# Reading an antibody's interface with a VbhA domain

The target, an antitoxin VbhA domain-containing protein: MAYEPCRYAQRWPELFESLDDDQKQRVSDALANNRLEGWEPQRDDVADLADREAGRIDTAEYIRRTMSKVTGGDPV

The starting antibody Fv: VH: QVQLVQSGAEVKKPGASVKVSCKASGYTFLSSLMHWVRQAPGQGLEWMGETLQVFGFITYNEKFKGKATMTRDTSTSTAYMELSSLRSEDTAVYYCTILDLSRVPGIYWGQGTLVTVSS VL: DIVMTQTPLSLSVTPGQPASISCRSSQSLEGNDGSNSLEWYLQKPGQSPKLLIYKGSERASGVPDRFSGSGSGTGFTLKISRVEAEDVGVYYCFQSRFARNTFGGGTKLEIK

Here is the predicted structure of the unmutated complex.
Amino acid sequence: MAYEPCRYAQRWPELFESLDDDQKQRVSDALANNRLEGWEPQRDDVADLADREAGRIDTAEYIRRTMSKVTGGDPV
Amino acid sequence: QVQLVQSGAEVKKPGASVKVSCKASGYTFLSSLMHWVRQAPGQGLEWMGETLQVFGFITYNEKFKGKATMTRDTSTSTAYMELSSLRSEDTAVYYCTILDLSRVPGIYWGQGTLVTVSS
Amino acid sequence: DIVMTQTPLSLSVTPGQPASISCRSSQSLEGNDGSNSLEWYLQKPGQSPKLLIYKGSERASGVPDRFSGSGSGTGFTLKISRVEAEDVGVYYCFQSRFARNTFGGGTKLEIK
């Protein structure tokens, strides 16, 4: 079964514009998986994921950007 | 200080499922990127996928899509990997590992979980 | 997809002699900040892999200074200035620049 563009690609199509179809599918798959209950990614979270997939930022920078958003300790 | 403690070895029959756990301590679980890596007997290390724990964003190696399912329970700081429809080729040691950039070098491995699939 | 190619596949070294292991990636591992997202691991028999080198050249804590990493971009080298019996195992390079992180095929080090 082929994947469909996710709701985030529909909401922010500009973030996916530079990606090829395989890259778009991988970002969409990542966004479809387990998340904290009640939490939704914001535009900048999706942008960082797309940037990493495109190779515009490396894994270390991706994690650094993520950590700048995370509060200490794990809220559920 | 950082520990990744995995569940014990499993012996399974073909067609069954297995769920390997990886309990984390000594760091902020949600601020890590966790990977799963397998090693079949006598073979090299093979990356299976990763989870950005804070958001639950998962990237699978294409080879393991449909075979592996990564989940986590943030309340217990535990990651899981479930393998379905097991075959003898799935016999391997499965490792969890993290990259935690708040520490230098910030790279840690679990002890590994042997999954044996035999009739 | 990123291909990581290690050479040699194995090597046999007399204790006290040097060893050199090469790792090549199909794309540059150098990020915009000039750092290289390349790690070296040693897996000793019966153990999980342990980090030796990160960022291409930085030794992890507790790693003897006879281990050194060099290179940038697509070519990296791990050197052991004087091989000891405890260095036996399989050495892996690993790239962490791109989302689908990958390992090299491994290099088995044996003692003559």
């Amino acid at each position: 079964m082929a994947y469909e563009p996710c709701r985030y690609a529909q909401r922010w199509p500009e973030l996916f514009e530079s990606l090829d179809d395989d890259q778009k599918q991988r970002v969409s798959d990542a966004l479809a998986n387990n998340r904290l209950e009640g939490w939704e990614p914001q535009r900048d979270d999706v942008a960082d994921l797309a940037d990493r997939e495109a190779g515009r930022i490396d894994t270390a920078e991706y994690i650094r950007r993520t950590m700048s958003k995370v509060t200490g300790g794990d809220p559920v | 200080q950082v520990q990744l403690v995995q569940s014990g070895a499993e012996v399974k029959k073909p067609g069954a499922s297995v769920k390997v756990s990886c309990k984390a301590s000594g760091y902020t679980f949600l601020s890590s990127l966790m990977h799963w890596v397998r090693q079949a007997p006598g073979q090299g290390l093979e990356w299976m996928g990763e989870t950005l724990q804070v958001f639950g964003f998962i990237t699978y190696n294409e080879k393991f899509k449909g075979k592996a399912t990564m989940t986590r329970d943030t309340s217990t700081s535990t990651a899981y990997m479930e393998l379905s429809s097991l075959r003898s080729e799935d016999t391997a040691v499965y490792y969890c590992t993290i990259l935690d950039l708040s520490r230098v070098p910030g790279i840690y491995w679990g002890q590994g979980t042997l999954v044996t699939v035999s009739s | 997809d990123i291909v990581m190619t290690q050479t040699p596949l194995s090597l046999s070294v007399t204790p006290g002699q040097p060893a050199s292991i090469s790792c090549r990636s199909s794309q540059s591992l150098e990020g915009n900040d000039g750092s290289n997202s390349l790690e070296w691991y040693l897996q000793k028999p019966g153990q999980s892999p342990k980090l030796l080198i990160y960022k291409g050249s930085e030794r992890a804590s507790g790693v003897p200074d006879r281990f050194s990493g060099s290179g940038s971009g697509t070519g990296f080298t791990l050197k052991i200035s004087r091989v000891e019996a405890e260095d036996v195992g399989v050495y892996y390079c690993f790239q962490s620049r791109f989302a689908r992180n990958t390992f090299g095929g491994g290099t088995k080090l044996e003692i003559k």

The site is mostly helical, spanning target Q25 to P41 and D45 to T71, with loops around N34 and G55. Binder residues carry H: or L: for the heavy or light chain, and target residues have no prefix. Numbering runs sequentially along each chain rather than following an antibody scheme.

All structures and binding effects here are inferred by computation, not observed. Each variant is built on, and compared with, the best design so far, called the incumbent.

## The heavy and light loops together

Q: A variant combines T to S at position H:59, S to V at H:102 and R to V at L:100. H:T59 grazes A30, H:S102 has no steady contact, and L:R100 forms a salt bridge with E53 while lying against the like-charged R26. Is this predicted to be the better binder?

A: No, it is predicted comparable, so the incumbent stays. L:V100 still packs against R26, and the heavy positions remain marginal. Losing the repulsion may offset losing the salt bridge and some neighbouring contacts.

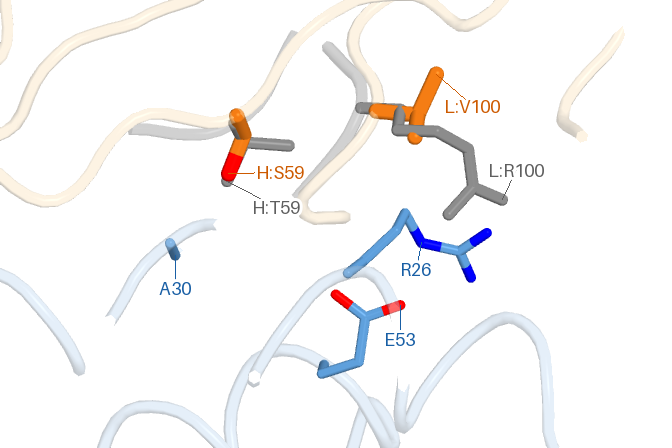
R to V at L:100 and T to S at H:59 near R26, A30 and E53, with old side chains gray, new ones orange and target residues blue. Throughout, dashed lines are the polar contacts of just the one model drawn; the discussion ignores those that don't recur across predictions.

Q: Take F to R at H:57, S to A at H:102 and A to D at L:99. H:F57 nestles among A30, L31, W39, P41 and L49, H:S102 is free, and L:A99 rests on R52. Is predicted binding increased, decreased or unchanged?

A: Decreased, and no reliable binding arrangement emerges. A charge in that nonpolar pocket is a plausible cause, but the mutations cannot be separated.

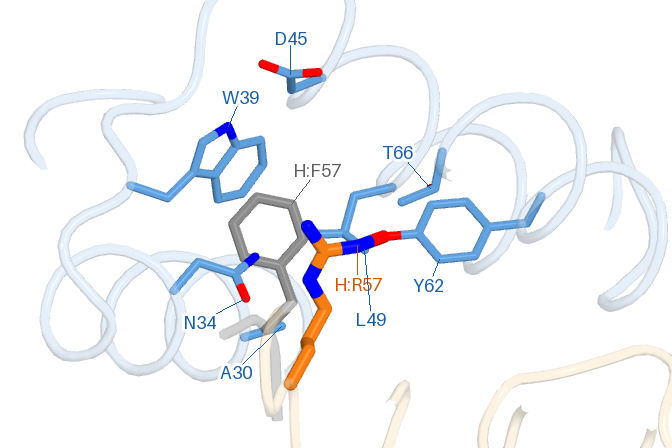
F to R at H:57, with A30, W39, L49 and Y62.

Q: Consider S to F at H:102, R to T at L:97 and A to Q at L:99. H:S102 is free, L:R97 hydrogen-bonds to the G55 backbone and leans on D58, and L:A99 meets R52. Is the association predicted to become less stable?

A: No, modelled stability is about the same. H:F102 finds no partner, L:T97 only brushes R52 and T59, and L:Q99 reaches R26. H:I58 gains a backbone hydrogen bond to N34, so gains and losses may cancel.

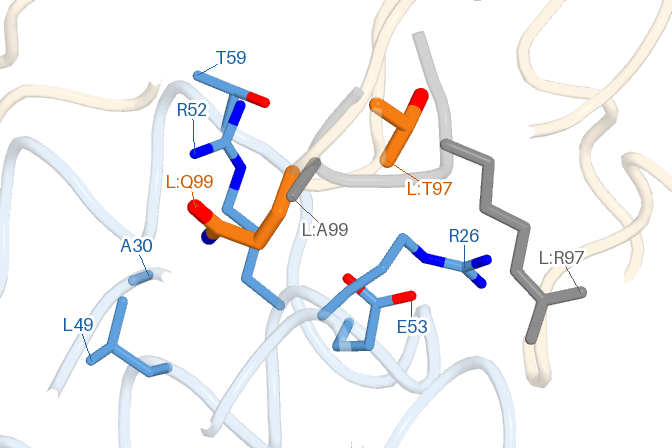
A to Q at L:99 and R to T at L:97 near R26, R52 and T59, with the old binder laid onto the new pose.

Q: H:L30, in CDR-H1, makes no lasting target contact. Should L to I at position H:30 go into an affinity-maturation round?

A: Optional; predicted binding seems unaffected, and the incumbent stands. Isoleucine is equally unengaged, although CDR-H3 loses some packing on A60 and I63.

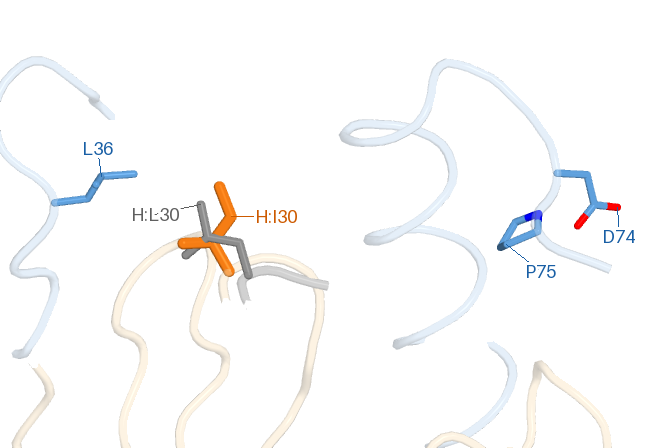
L to I at H:30, with L36, D74 and P75.

## The light chain, facing R26, E53 and T59

Q: L:S96, in CDR-L3, hydrogen-bonds to T59 through its backbone. Is S to T at position L:96 predicted to give the better binder?

A: No, it is predicted comparable. The bonds persist, probably because they depend on the main chain, which threonine shares.

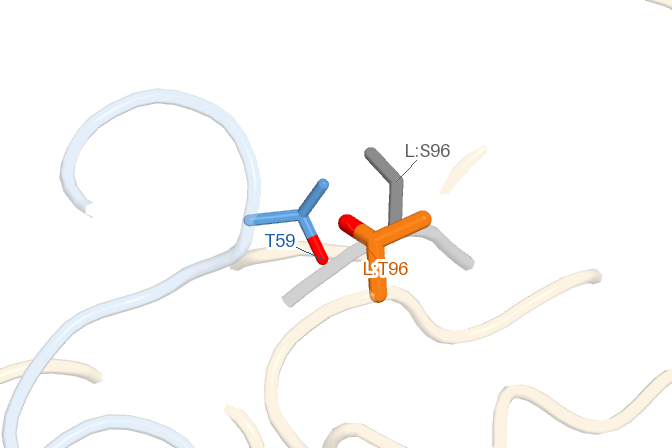
S to T at L:96, beside T59.

Q: L:D33, in CDR-L1, has no steady partner on the target. How would you classify the predicted effect of D to N at position L:33?

A: Unchanged. Asparagine also stays clear of the target, so the charge here seems to matter little in this pose.

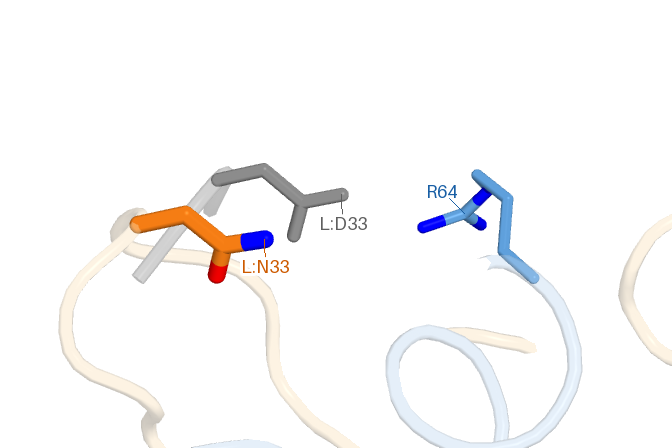
D to N at L:33, with R64.

Q: L:A99 sets its methyl group against R52. Does A to Y at position L:99 make the modelled association less stable?

A: No, it is about the same. Tyrosine hydrogen-bonds to R26 and packs on R26 and E53. However, the binder shifts and loses hydrogen bonds to D58 and T59, which may cancel the benefit.

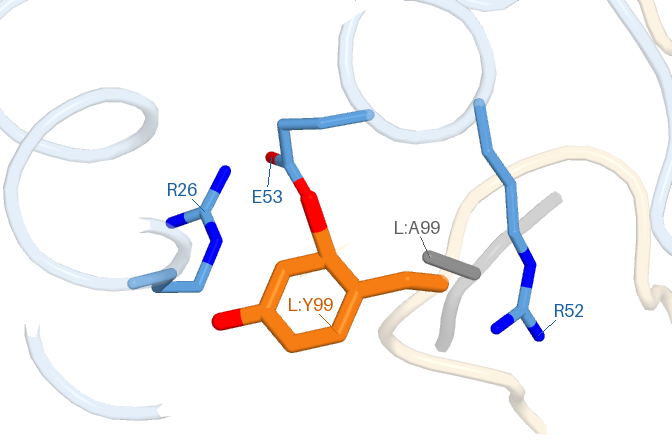
A to Y at L:99, with R26, R52 and E53.

Q: Starting from the same alanine against R52, should A to E at position L:99 go into the maturation round?

A: No; it is predicted to undermine binding, and the complex cannot be placed with confidence. R52 might look like a partner, but it already pairs with H:E50, and E53 is adjacent. Negative charge seems unwelcome: the aspartate variant also falls behind, while those with neutral glutamine or tyrosine hold level.

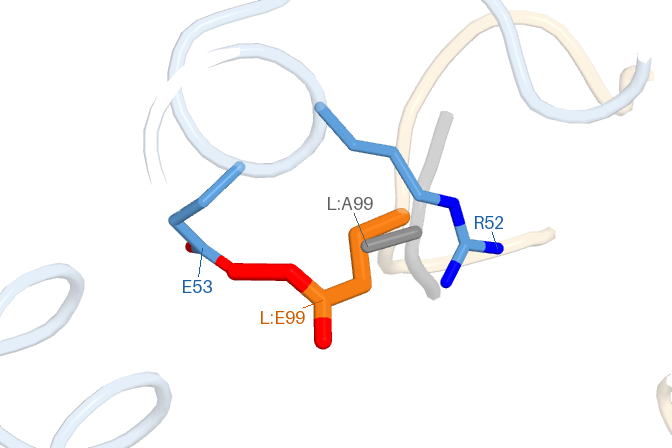
A to E at L:99, with R52 and E53.

Q: L:R100 bridges to E53 but also presses against the positive R26. Is R to L at position L:100 predicted to give the better binder?

A: Yes, it is predicted better and becomes the incumbent. Leucine gives up the salt bridge and keeps the packing on R26, presumably without the repulsion. The earlier valine variant shows no such gain, but valine is shorter and comes with other mutations.

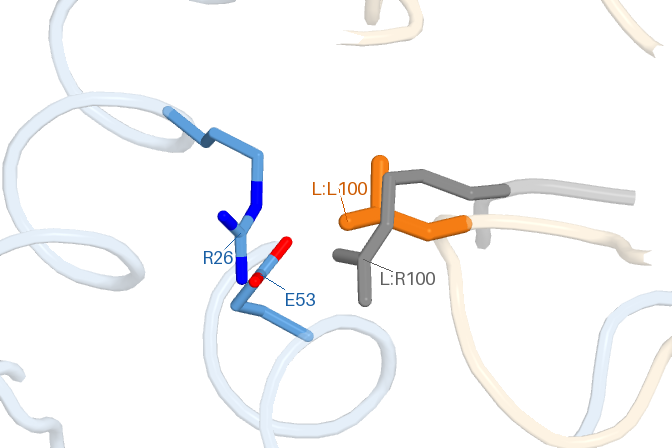
R to L at L:100, with R26 and E53.

## The heavy chain and the nonpolar face

Q: H:L33, in CDR-H1, packs against I63. Is predicted binding increased, decreased or unchanged by L to Y at position H:33?

A: Greatly decreased, with no trustworthy pose. The larger, rigid ring probably cannot fit where leucine meets the target helix.

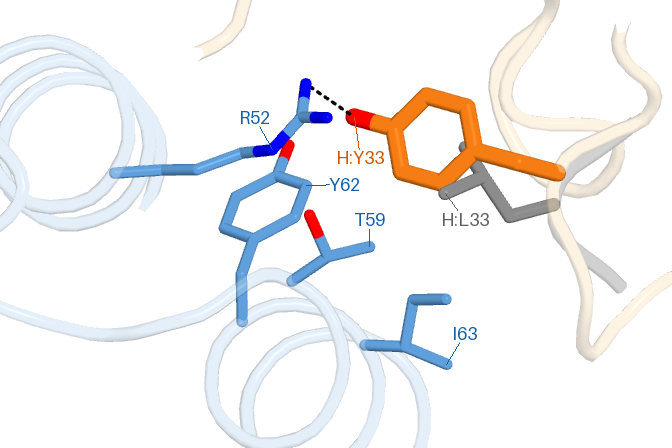
L to Y at H:33, with T59, Y62 and I63.

Q: H:F57, in CDR-H2, sits among A30, L31, W39 and L49. Does F to E at position H:57 make the modelled association less stable?

A: Yes, far less stable, and no convincing complex forms in the model. Glutamate likely sacrifices the ring's packing and brings a charge into greasy surroundings.

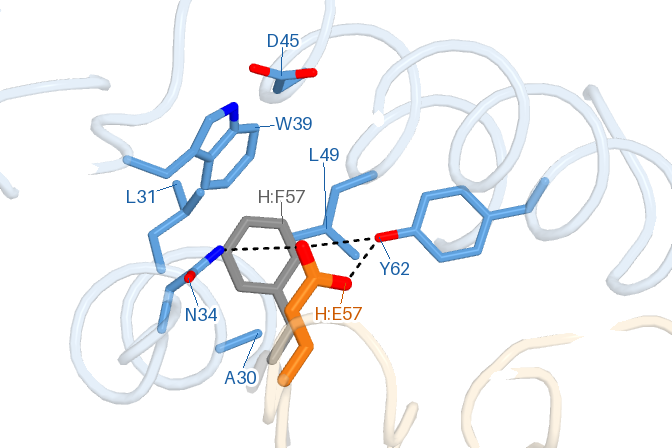
F to E at H:57, with A30, L31, W39 and L49.

Q: H:I58 lies against N33. Should I to Y at position H:58 go into the maturation round?

A: No; it is predicted to weaken binding. Tyrosine still meets N33, and other heavy-chain residues gain packing, while L:S96 loses its main-chain bond to the T59 backbone. These contacts do not clearly explain the decline.

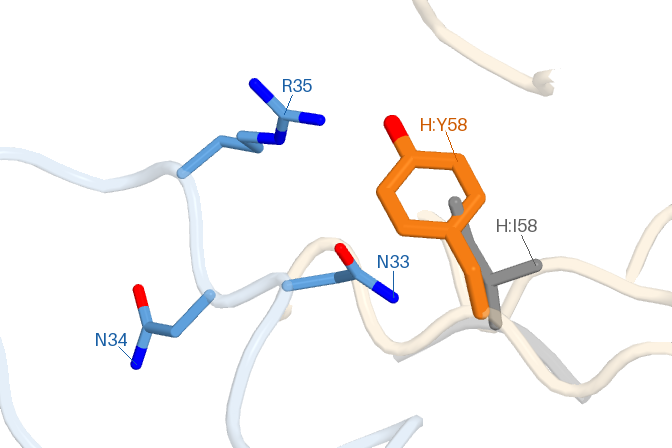
I to Y at H:58, with N33, N34 and R35.

Q: H:V54 rests on M67 and V70. Is V to I at position H:54 predicted to give the better binder?

A: No, it is predicted comparable. Isoleucine only skims L36, T66 and V70, so its extra carbon apparently adds no useful packing.

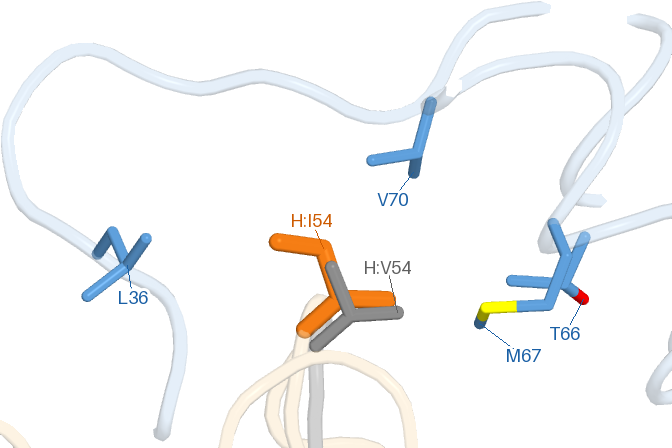
V to I at H:54, with L36, T66, M67 and V70.

## Around R26, W39 and D58

Q: L:L100 packs along R26. How would you classify the predicted effect of L to M at position L:100?

A: Unchanged, so leucine stays. Methionine keeps the R26 contact, while the heavy chain gains packing and the light chain loses hydrogen bonds. Either long, nonpolar side chain appears to serve.

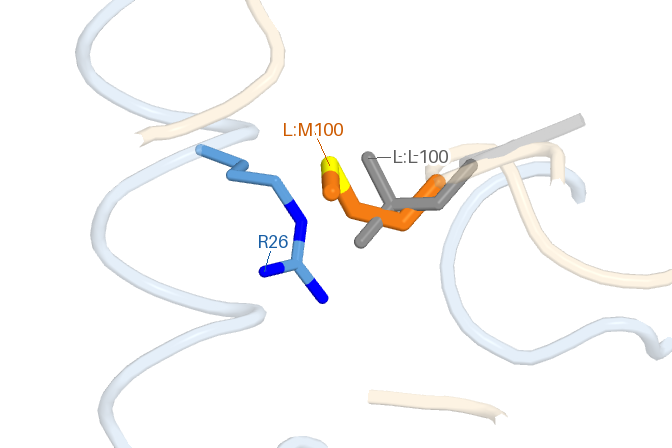
L to M at L:100, beside R26.

Q: H:F57 occupies the pocket lined by A30, L31, W39 and L49. Does F to Y at position H:57 make the modelled association less stable?

A: Yes, and the binding mode becomes uncertain. Even an added hydroxyl seems too polar or too bulky, which fits the results with arginine and glutamate.

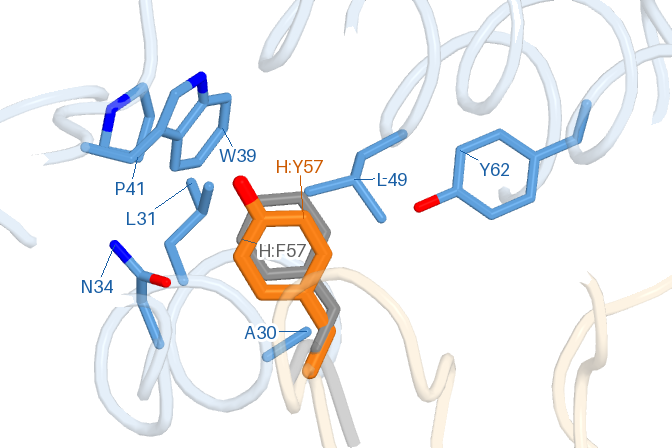
F to Y at H:57, with A30, L31, W39, P41 and L49.

Q: L:S37, in CDR-L1, hydrogen-bonds to D58. Should S to Q at position L:37 go into the maturation round?

A: Yes; it is predicted to boost binding, and this variant is the new incumbent. Glutamine itself hardly meets D58, but L:N32 now packs on that residue and hydrogen-bonds with it. The benefit is probably indirect, through the way the loop settles.

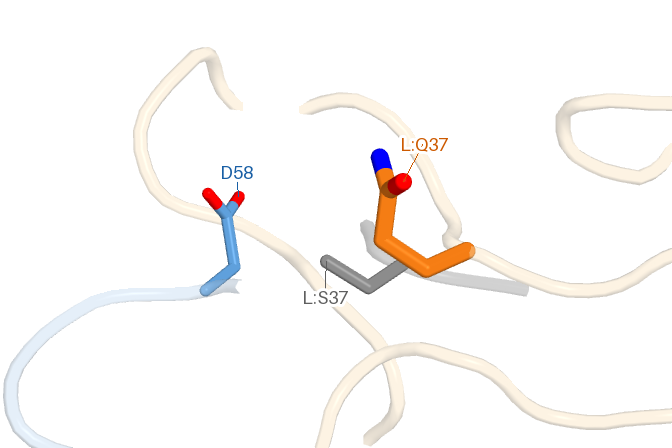
S to Q at L:37, beside D58.

## Along the target from I57 to T71

Q: Combine D to K at H:100, N to M at L:32 and D to P at L:33. H:D100 touches I63, L:N32 packs on I57 and D58 and hydrogen-bonds with D58, and L:D33 now lies near the like-charged D58. Is this variant predicted to be the better binder?

A: No, it is predicted far worse. H:K100 and L:P33 hold no steady contact, and L:M32 packs on I57 and E61 without the hydrogen bonds. Losing those may matter, but the proline or the charge reversal could also be responsible.

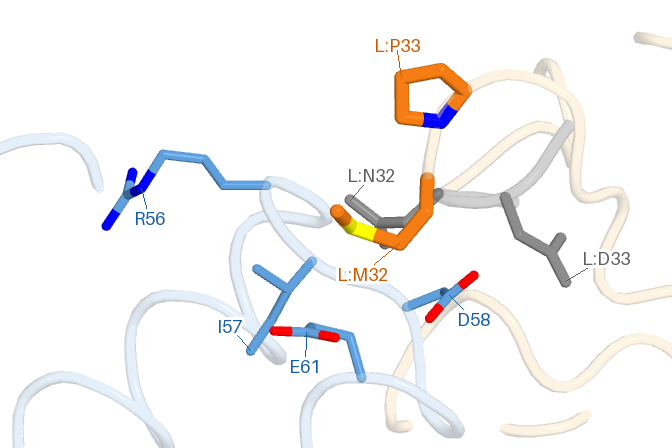
N to M at L:32 and D to P at L:33, with R56, I57, D58 and E61.

Q: Combine S to L at H:31, L to M at H:52 and N to Q at L:101. H:S31 touches M67, H:L52 packs on Y62 and T66, and L:N101 grazes R52. Is predicted binding increased, decreased or unchanged?

A: Increased, and all three mutations are kept. H:L31 covers M67 and T71, H:M52 adds I63 and M67 to its partners, and L:Q101 only brushes R52 and T59. Broader nonpolar packing along the helix is a likely reason, though no mutation is tested alone.

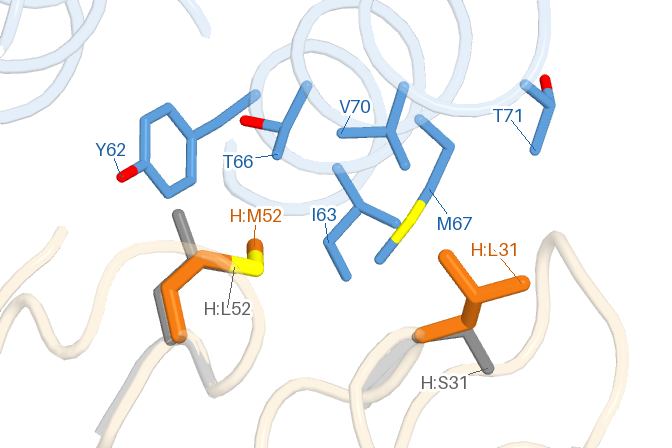
L to M at H:52 and S to L at H:31, with Y62, I63, T66, M67, V70 and T71.

## What the target asks of a binder

That last variant is the best overall: VH: QVQLVQSGAEVKKPGASVKVSCKASGYTFLLSLMHWVRQAPGQGLEWMGETMQVFGFITYNEKFKGKATMTRDTSTSTAYMELSSLRSEDTAVYYCTILDLSRVPGIYWGQGTLVTVSS VL: DIVMTQTPLSLSVTPGQPASISCRSSQSLEGNDGSNQLEWYLQKPGQSPKLLIYKGSERASGVPDRFSGSGSGTGFTLKISRVEAEDVGVYYCFQSRFALQTFGGGTKLEIK

It differs from the start at H:L31, H:M52, L:Q37, L:L100 and L:Q101. It is predicted to bind far better, with moderate confidence in the modelled interface.

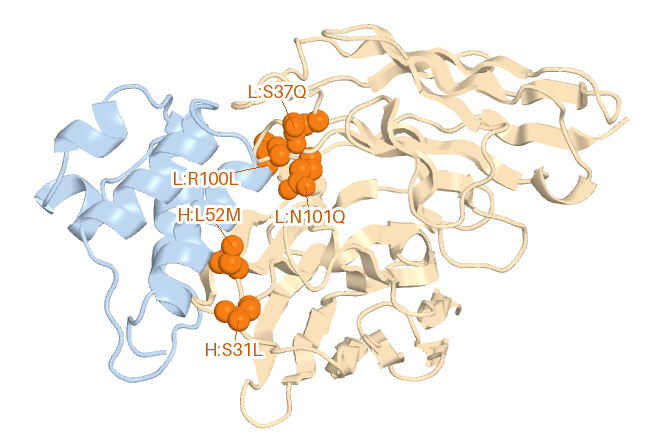
The whole final complex, with the target pale blue, the binder pale orange and side chains that differ from the start as orange spheres.

The predictions favor a nonpolar heavy-chain core, with phenylalanine at H:57 in the pocket beside W39 and leucine at H:33 against I63. Leucine at H:31 and methionine at H:52, tested only together with L:Q101, extend the packing along the helix from Y62 to T71. H:F55 and the salt bridges from H:E50 to R52 and H:K65 to D29 persist, though their worth is untested.

On the light chain, the predictions favor leucine or methionine at L:100 against R26, an uncharged residue at L:99, and glutamine at L:37 with L:N32 free to hydrogen-bond to the target loop at D58. They disfavor charge or a hydroxyl at H:57, tyrosine at H:33 or H:58, and an acidic side chain at L:99.